# Tuning a minibinder against a Halobellus HPr protein

The target, an HPr family phosphocarrier protein from Halobellus: MQPEQVASLPSNGGTTDPGGRRFTIASAELASEMATAEGSVVVHHETGLHARPASKFVQTASQFESEIQIRKDGEEANAKSSIAVISLGVGPGEEIQITAEGDDSEAAIERLVELVESDFELDS

The starting design, a three-helix minibinder of 63 residues: SFMFNRLAELRVKLLRKYPQVDKKKIDEFVDLAREAAEKAGTDDEDEFMKTVDDAATDFLANL

Here is the predicted structure of the unmutated complex.
Amino acid sequence: MQPEQVASLPSNGGTTDPGGRRFTIASAELASEMATAEGSVVVHHETGLHARPASKFVQTASQFESEIQIRKDGEEANAKSSIAVISLGVGPGEEIQITAEGDDSEAAIERLVELVESDFELDS
Amino acid sequence: SFMFNRLAELRVKLLRKYPQVDKKKIDEFVDLAREAAEKAGTDDEDEFMKTVDDAATDFLANL
């Protein structure tokens, strides 16, 4: 079932992973191709995703190698582009979805959701 | 040229989205972004806009 053909076994210690298949795959993401992750969060900051919040969001997203998209109401934007992010028009109280694809995708989503939940007060 | 048009569109977007920001600050940013992209010396629209986007990130951080 894992498409990594492999076979061989990766018995490296790592052991097995009884339940984490969706991301890992020892061979990592090879079996399912590319790791992906996603999360949703409400932006509570009083001006939405504006000026400094938008800049912090984009700078944080840019620290990760994954491709990252942010979506609101069916519109999608590259989370590493400030112009695209502010063009979404995310206001206070609105929910966004963030998706990431790449080896560090889970970390990217965790960090971005935490940043938004903290009202952009994390130092990153 | 496409550069003039894209910067004009960005200026209008910033003025509309940030009506509390002094128009002079937005005009200064647009001029700085143009200068940075011109110094990079590129005719490639994607590369030009990436330089402009990087400048926008800095502009937003300092609002």
């Amino acid at each position: 079932m894992q498409p990594e053909q492999v076979a061989s076994l990766p018995s490296n210690g790592g052991t097995t992973d009884p339940g984490g298949r969706r991301f890992t795959i020892a061979s990592a993401e090879l079996a399912s191709e590319m790791a992906t992750a996603e999360g949703s969060v409400v932006v509570h900051h009083e001006t939405g995703l504006h000026a400094r919040p938008a800049s912090k969001f984009v700078q944080t997203a840019s620290q990760f190698e994954s491709e990252i998209q942010i979506r609101k109401d069916g519109e999608e934007a590259n989370a590493k582009s400030s112009i695209a992010v502010i063009s979404l028009g995310v206001g206070p109280g609105e929910e966004i979805q963030i998706t990431a694809e790449g080896d560090d995708s889970e970390a990217a989503i965790e960090r971005l959701v935490e940043l938004v939940e903290s009202d952009f007060e994390l130092d990153s | 040229s496409f550069m003039f048009n894209r910067l004009a569109e960005l200026r209008v977007k910033l003025l509309r989205k940030y009506p509390q920001v002094d128009k002079k600050k937005i005009d200064e940013f647009v001029d700085l972004a143009r200068e940075a992209a011109e110094k990079a010396g590129t005719d490639d629209e994607d590369e030009f806009m990436k330089t402009v986007d990087d400048a926008a990130t800095d502009f937003l951080a300092n609002l």

The site combines two stretches of the target. One runs from loop residues His50 and Ala51 into a helix carrying Arg52, Ser55 and Gln59. The other runs from Ser81 into a helix carrying Ser82, Ile83, Ile86 and Ser87. The binder meets them mainly with helices 1 and 3.

All structures and binding outcomes here are computed, not measured. Each trial is made on, and compared with, the best design so far, called the baseline.

## The binding face of helices 1 and 3

Trial 1, Lys17Arg/Tyr18Phe/Ala56Tyr, gives a large predicted loss. In the starting binder, Lys17 hydrogen-bonds to the backbone of target Ile86, and Tyr18 lies against target His50 while bonding to the Ala51 backbone. Binder Ala56 just grazes target Ser82 and Ile83. The variant cannot be placed reliably on the target. Removing the hydroxyl at 18 or crowding position 56 could be responsible, but the effects are not separated.

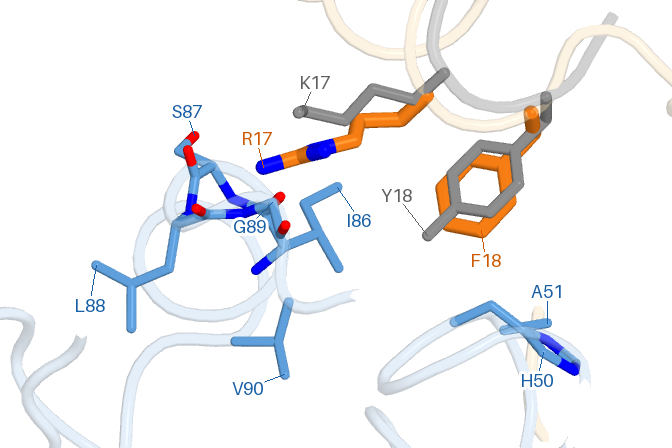
Lys17Arg and Tyr18Phe overlaid on the baseline pose near target His50, Ala51 and Ile86, with old side chains gray, new ones orange and target residues blue. The close-ups each come from a single predicted structure, whose polar contacts are dashed; the discussion ignores those that don't recur across predictions.

In trial 2, Val52Phe/Thr57Met/Leu63Glu, predicted affinity falls sharply. Binder Thr57 normally rests against target Ser55 and Gln59 and hydrogen-bonds to Ser82. The binder's Leu63 covers target Ala51, and its Val52 brushes target Ile83. No dependable complex emerges. Methionine lacks threonine's hydroxyl, glutamate brings charge to a nonpolar contact and phenylalanine adds bulk, so any of them might contribute.

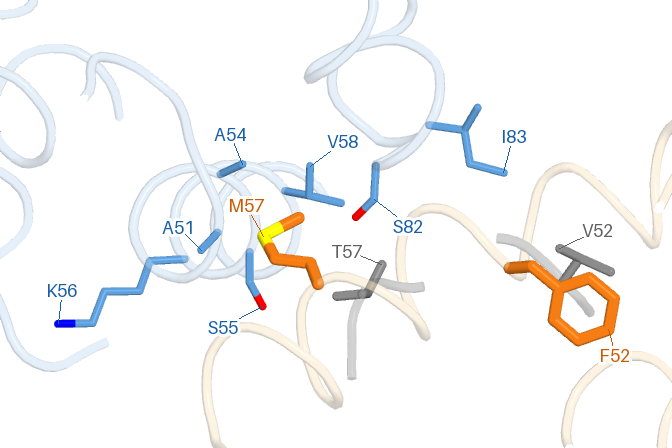
Thr57Met and Val52Phe overlaid on the baseline pose, with target Ser55, Ser82 and Ile83.

Trial 3 makes Lys13Phe, and predicted affinity rises. The lysine on helix 1 touches and hydrogen-bonds to target Ser87, whereas the phenylalanine lies across both Ile86 and Ser87. Elsewhere, binder Ala56 settles against target Ile83, and binder Lys17 loses its bond to the target backbone. Covering the nonpolar Ile86 with a ring is probably worth more than those hydrogen bonds, for which water competes. Phe13 joins the baseline.

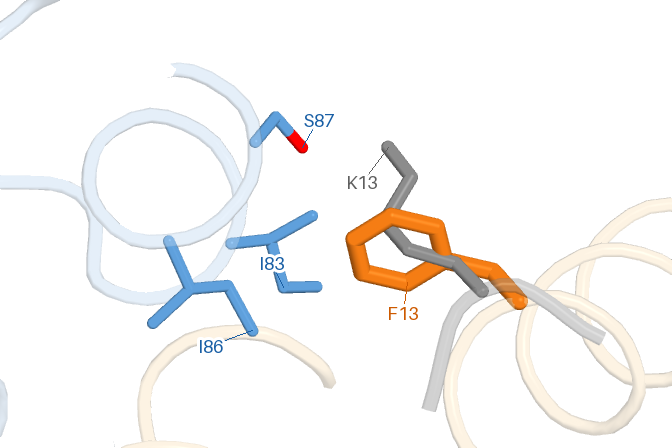
Lys13Phe beside target Ile83, Ile86 and Ser87.

With Leu10Met/Leu14Glu/Leu60Ile, trial 4 is expected to be a much weaker binder. The baseline's Leu10 contacts target Ile83, its Leu14 skims Ile86, and its Leu60 spans target Ala51 and Ile86. The variant's placement is uncertain. A charge beside this hydrophobic patch could be costly, as could reshaping either leucine that covers it.

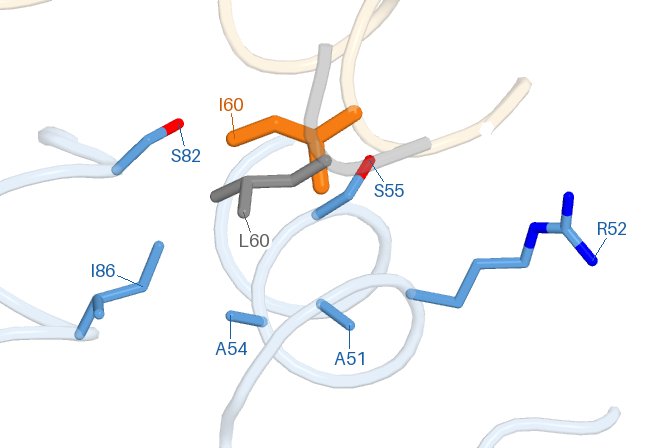
Leu60Ile with target Ala51, Arg52 and Ile86.

Trial 5, Ala61Ile, produces a predicted loss. Binder Ala61, near the end of helix 3, hydrogen-bonds to target Arg52 through its backbone. Isoleucine keeps that bond and adds contact with target Arg52 and Ser55. The contacts do not explain the loss, but they do show that touching more of the target need not improve a design.

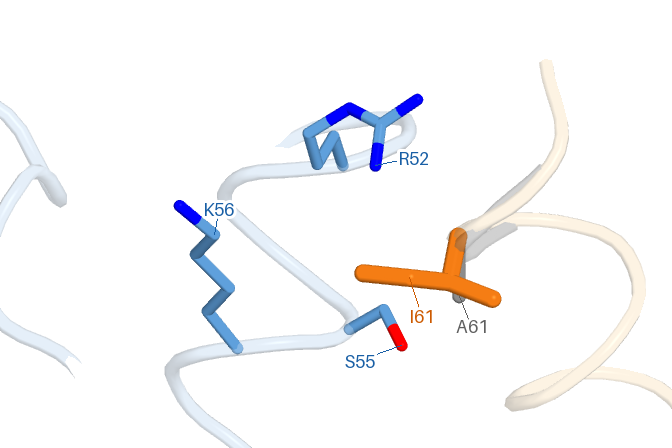
Ala61Ile beside target Arg52, Ser55 and Lys56.

Lys17Asn, in trial 6, leaves predicted affinity about the same. In the current baseline, Lys17 leans on target His50, while the shorter asparagine makes no lasting contact. That interaction seems to contribute little. The baseline keeps lysine.

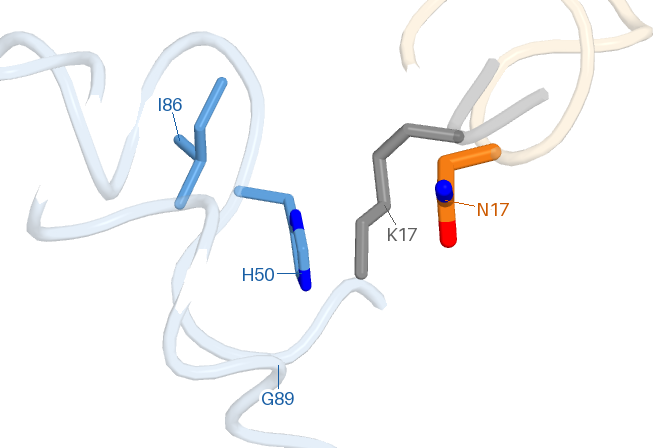
Lys17Asn with target His50, Ile86 and Gly89.

## Helix 3 across the target's Ser81 and Ala51 regions

Trial 7 introduces Asp53Glu, and predicted affinity is far lower. Binder Asp53 nestles against target Ser81, Ser82 and Ile83, hydrogen-bonding to Ser81 and to the backbone of the other two. This is the start of a target helix, where exposed backbone NH groups typically welcome a carboxylate. Glutamate keeps the charge yet yields no reliable bound structure, suggesting that its extra methylene puts the carboxylate out of register.

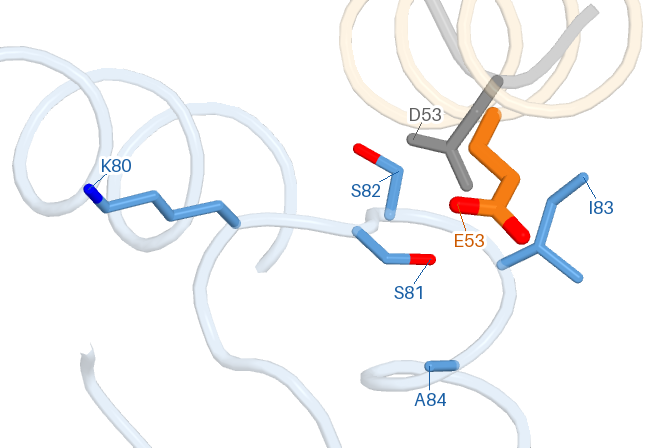
Asp53Glu overlaid on the baseline pose near target Ser81, Ser82 and Ile83.

Trial 8, Leu60Ala, brings a large predicted loss. Binder Leu60 bridges target Ala51 and Ile86, and its backbone bonds to that of target Arg52. With alanine, the binder has no well-defined position. Alanine could still make the backbone bond, so the likelier cause is the missing hydrophobic bulk between the two stretches of the site.

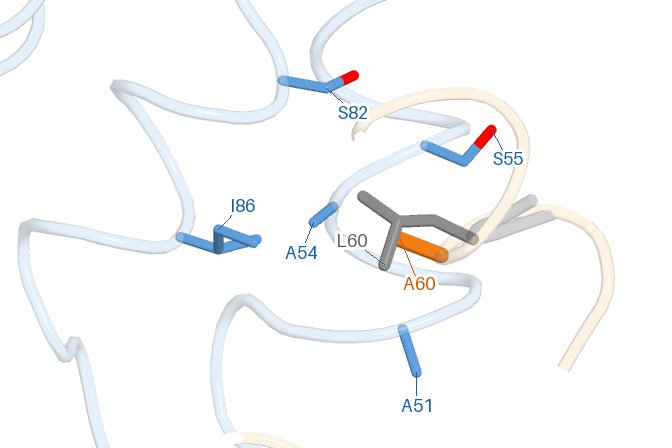
Leu60Ala overlaid on the baseline pose near target Ala51, Ala54 and Ile86.

For Asp53Trp/Leu60Asp/Ala61Asp, trial 9, predicted affinity falls steeply. The mutations replace the carboxylate at target Ser81 with a large ring, put charge where leucine meets target Ala51 and Ile86, and add an acid near target Arg52. No trustworthy complex results. Binder positions 53 and 60 are each sensitive alone, so this says little about Asp61.

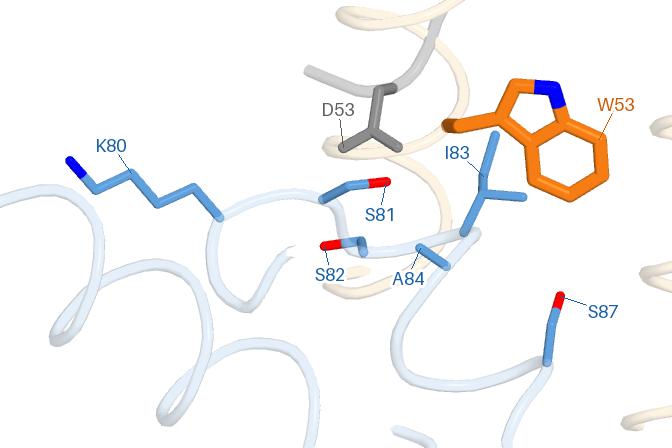
Asp53Trp overlaid on the baseline pose, with target Lys80 through Ala84.

Trial 10 tests Asp53Ala, which is expected to be a far weaker binder. A methyl group cannot reproduce aspartate's hydrogen bonds around target Ser81, and the binding mode becomes uncertain. Since alanine is unlikely to clash, the position appears to need the polar interactions themselves as well as a side chain that fits.

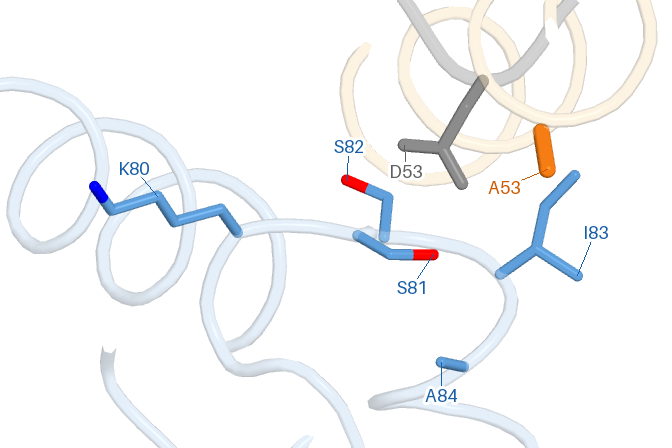
Asp53Ala overlaid on the baseline pose beside target Ser81, Ser82 and Ile83.

In trial 11, Leu60Glu, predicted affinity is much lower. Leucine's contacts with target Ala51 and Ile86 give way to a complex that cannot be modelled with confidence. Glutamate offers more bulk than alanine, but burying its charge on this nonpolar surface is probably expensive. Together, the two substitutions suggest that both size and hydrophobicity matter.

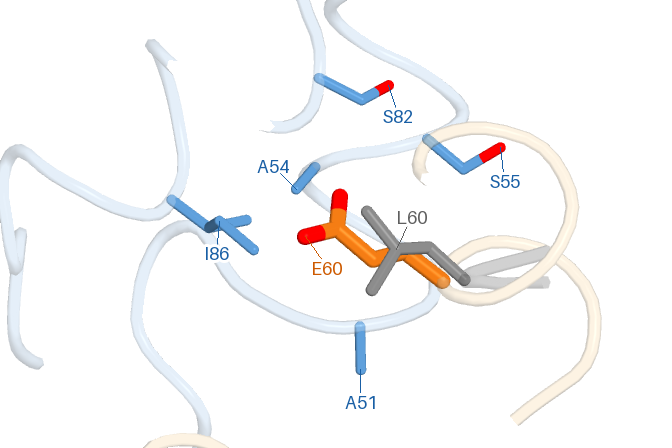
Leu60Glu overlaid on the baseline pose beside target Ala51, Ser82 and Ile86.

## The rim at target His50 and Arg52, and the binder's scaffold

Trial 12 combines Leu14Met/Lys17Arg/Tyr18Lys, for a large predicted loss. In the baseline, Leu14 lightly meets target Ile86, while Lys17 and Tyr18 both touch target His50. The variant finds no convincing placement. Trial 1 also changes binder positions 17 and 18, and losing the tyrosine is a plausible common cause, although neither trial isolates it.

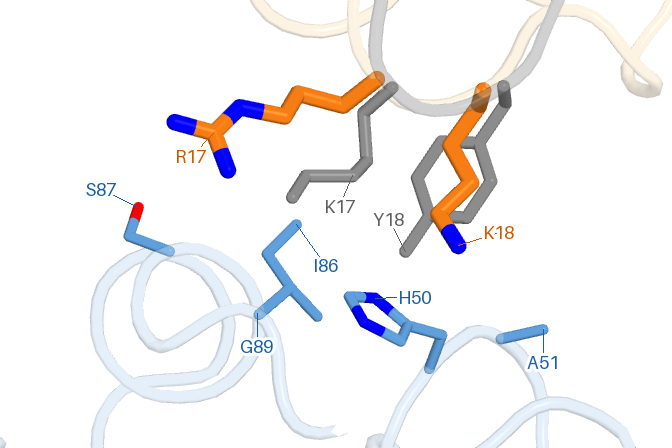
Lys17Arg and Tyr18Lys overlaid on the baseline pose near target His50, Ala51 and Ile86.

Predicted affinity is essentially unchanged by Asn62Met in trial 13. At the tip of binder helix 3, asparagine and methionine alike make only glancing contact with target Arg52, so the added hydrophobicity presumably has little to cover. Asn62 stays.

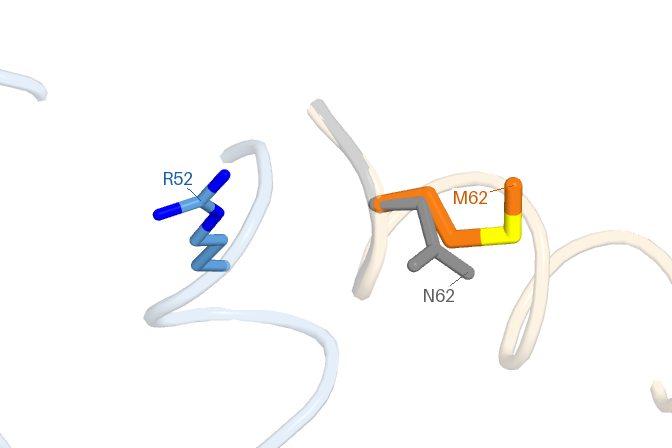
Asn62Met beside target Arg52.

Trial 14, Ala55Tyr, gives a predicted gain. Although this binder position lies on helix 3, neither residue has a persistent target contact, and the backbone bond from binder Ala61 to target Arg52 disappears. The contacts therefore do not account for the gain, though an effect on the binder's own helix packing is possible. Tyr55 is carried forward.

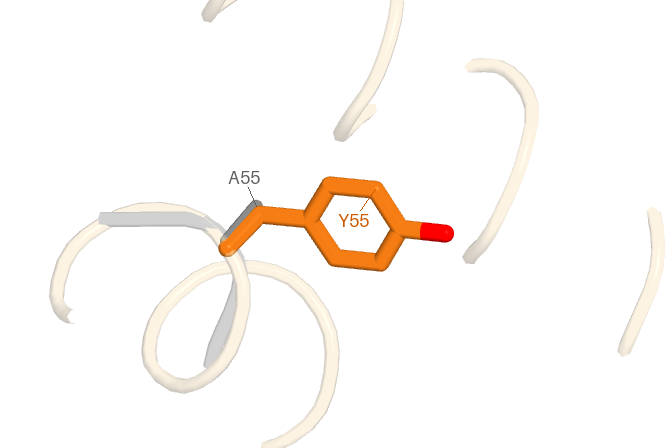
Ala55Tyr, with no target residue close enough to draw.

With Phe2Asn/Val30Leu/Thr51Ile in trial 15, predicted affinity is higher. These positions lie on binder helices 1, 2 and 3 respectively, and none steadily touches the target before or after. Binder Ala61 regains its backbone bond to target Arg52. A subtle adjustment of the bundle could be behind this, but no single mutation can be credited. All three enter the baseline.

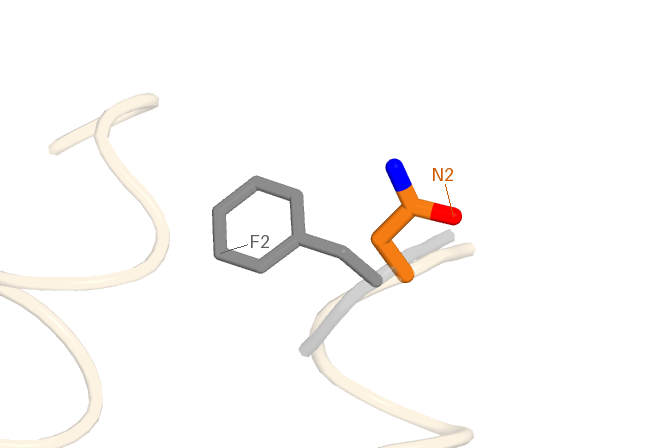
Phe2Asn, with no target residue near enough to show.

Trial 16 makes Lys17Arg alone, and predicted affinity holds about level. Arginine retains lysine's contact with target His50 and adds a hydrogen bond to it, without evident benefit. Lysine stays. The result points toward the accompanying mutations as the trouble in trials 1 and 12, although those use earlier baselines.

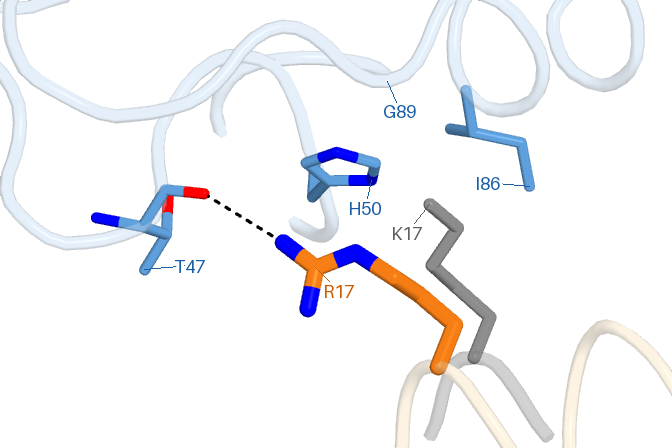
Lys17Arg with target Thr47, His50, Ile86 and Gly89.

Trial 17, Gln20Gly/Leu30Val/Tyr55Ile, is expected to be a weaker binder. None of these binder residues, old or new, maintains contact with the target, so the interface offers no direct explanation. The trial reverses Val30Leu, replaces the previously favorable Tyr55 and puts a flexible glycine in a loop. Any of these might loosen the fold.

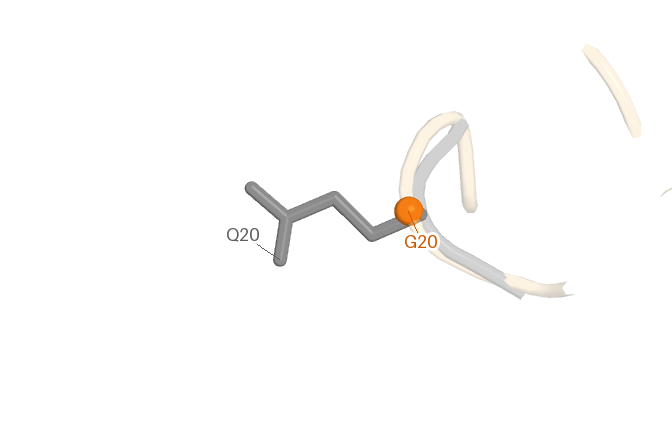
Gln20Gly, with no target residue within drawing range.

## Helix 3 at target Ser82 and Ile83

In trial 18, Asp53Asn, predicted affinity falls a long way. Asparagine still sits at the site, hydrogen-bonding to target Ser81 and Ser82 and to the backbone of Lys80, Ser82 and Ile83. However, it loses aspartate's close fit against Ser82 and Ile83, along with the charge. Taken with the glutamate and alanine results, this suggests that the start of the target helix favors a negative charge at exactly aspartate's reach.

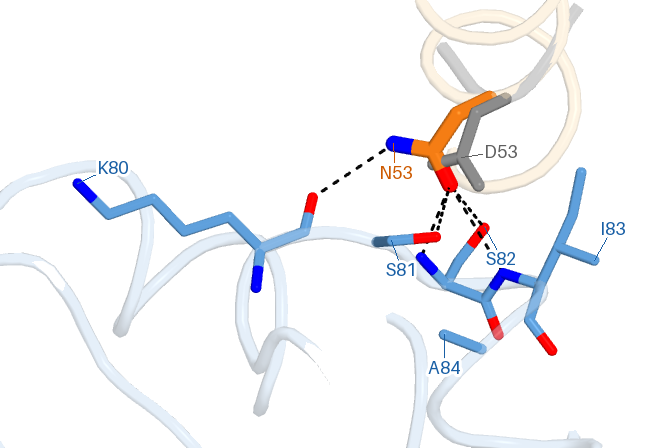
Asp53Asn with target Lys80, Ser81, Ser82 and Ile83.

Ala56Gln, in trial 19, causes a large predicted loss. Binder Ala56 presses its methyl group against target Ile83, and the glutamine variant cannot be positioned reliably. There is probably too little room for a longer, polar side chain. Crowding would also fit trial 1, which includes tyrosine here.

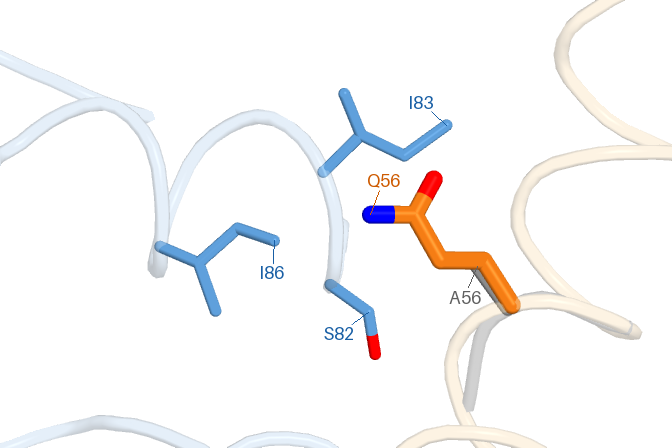
Ala56Gln overlaid on the baseline pose near target Ser82, Ile83 and Ile86.

## The interface as a whole

The best design is the one from trial 15, carrying Phe2Asn/Lys13Phe/Val30Leu/Thr51Ile/Ala55Tyr. Its predicted affinity is far higher than the starting design's, and its interface is modelled with confidence.

Its sequence: SNMFNRLAELRVFLLRKYPQVDKKKIDEFLDLAREAAEKAGTDDEDEFMKIVDDYATDFLANL

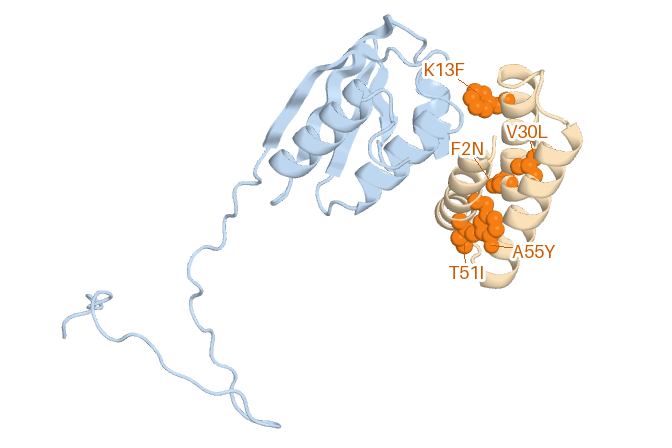
The final complex, with the target pale blue, the binder pale orange and side chains that differ from the start as orange spheres.

The predictions favor a binder anchored by helix 3. Position 53 needs aspartate to meet target Ser81 and the backbone of Ser82 and Ile83. Position 60 favors a hydrophobe like leucine, bridging target Ala51 and Ile86, and position 56 favors a small side chain against target Ile83. From helix 1, phenylalanine at 13 suits the surface at target Ile86 and Ser87 better than lysine does.

Binder Leu10, Tyr18, Thr57 and Leu63 complete the modelled interface and are sensible to keep, though each is changed only alongside other mutations. Positions 17 and 62 tolerate the substitutions tried. Away from the target, the predictions favor binder Tyr55 and the Asn2/Leu30/Ile51 combination, possibly through effects on the fold.

The changes to avoid are lengthening or neutralizing binder Asp53, shrinking or charging Leu60, enlarging Ala56, and putting isoleucine at 61. An extra contact or hydrogen bond at the rim does not by itself raise predicted affinity. This site appears to reward a precisely placed carboxylate beside a closely fitted hydrophobic surface.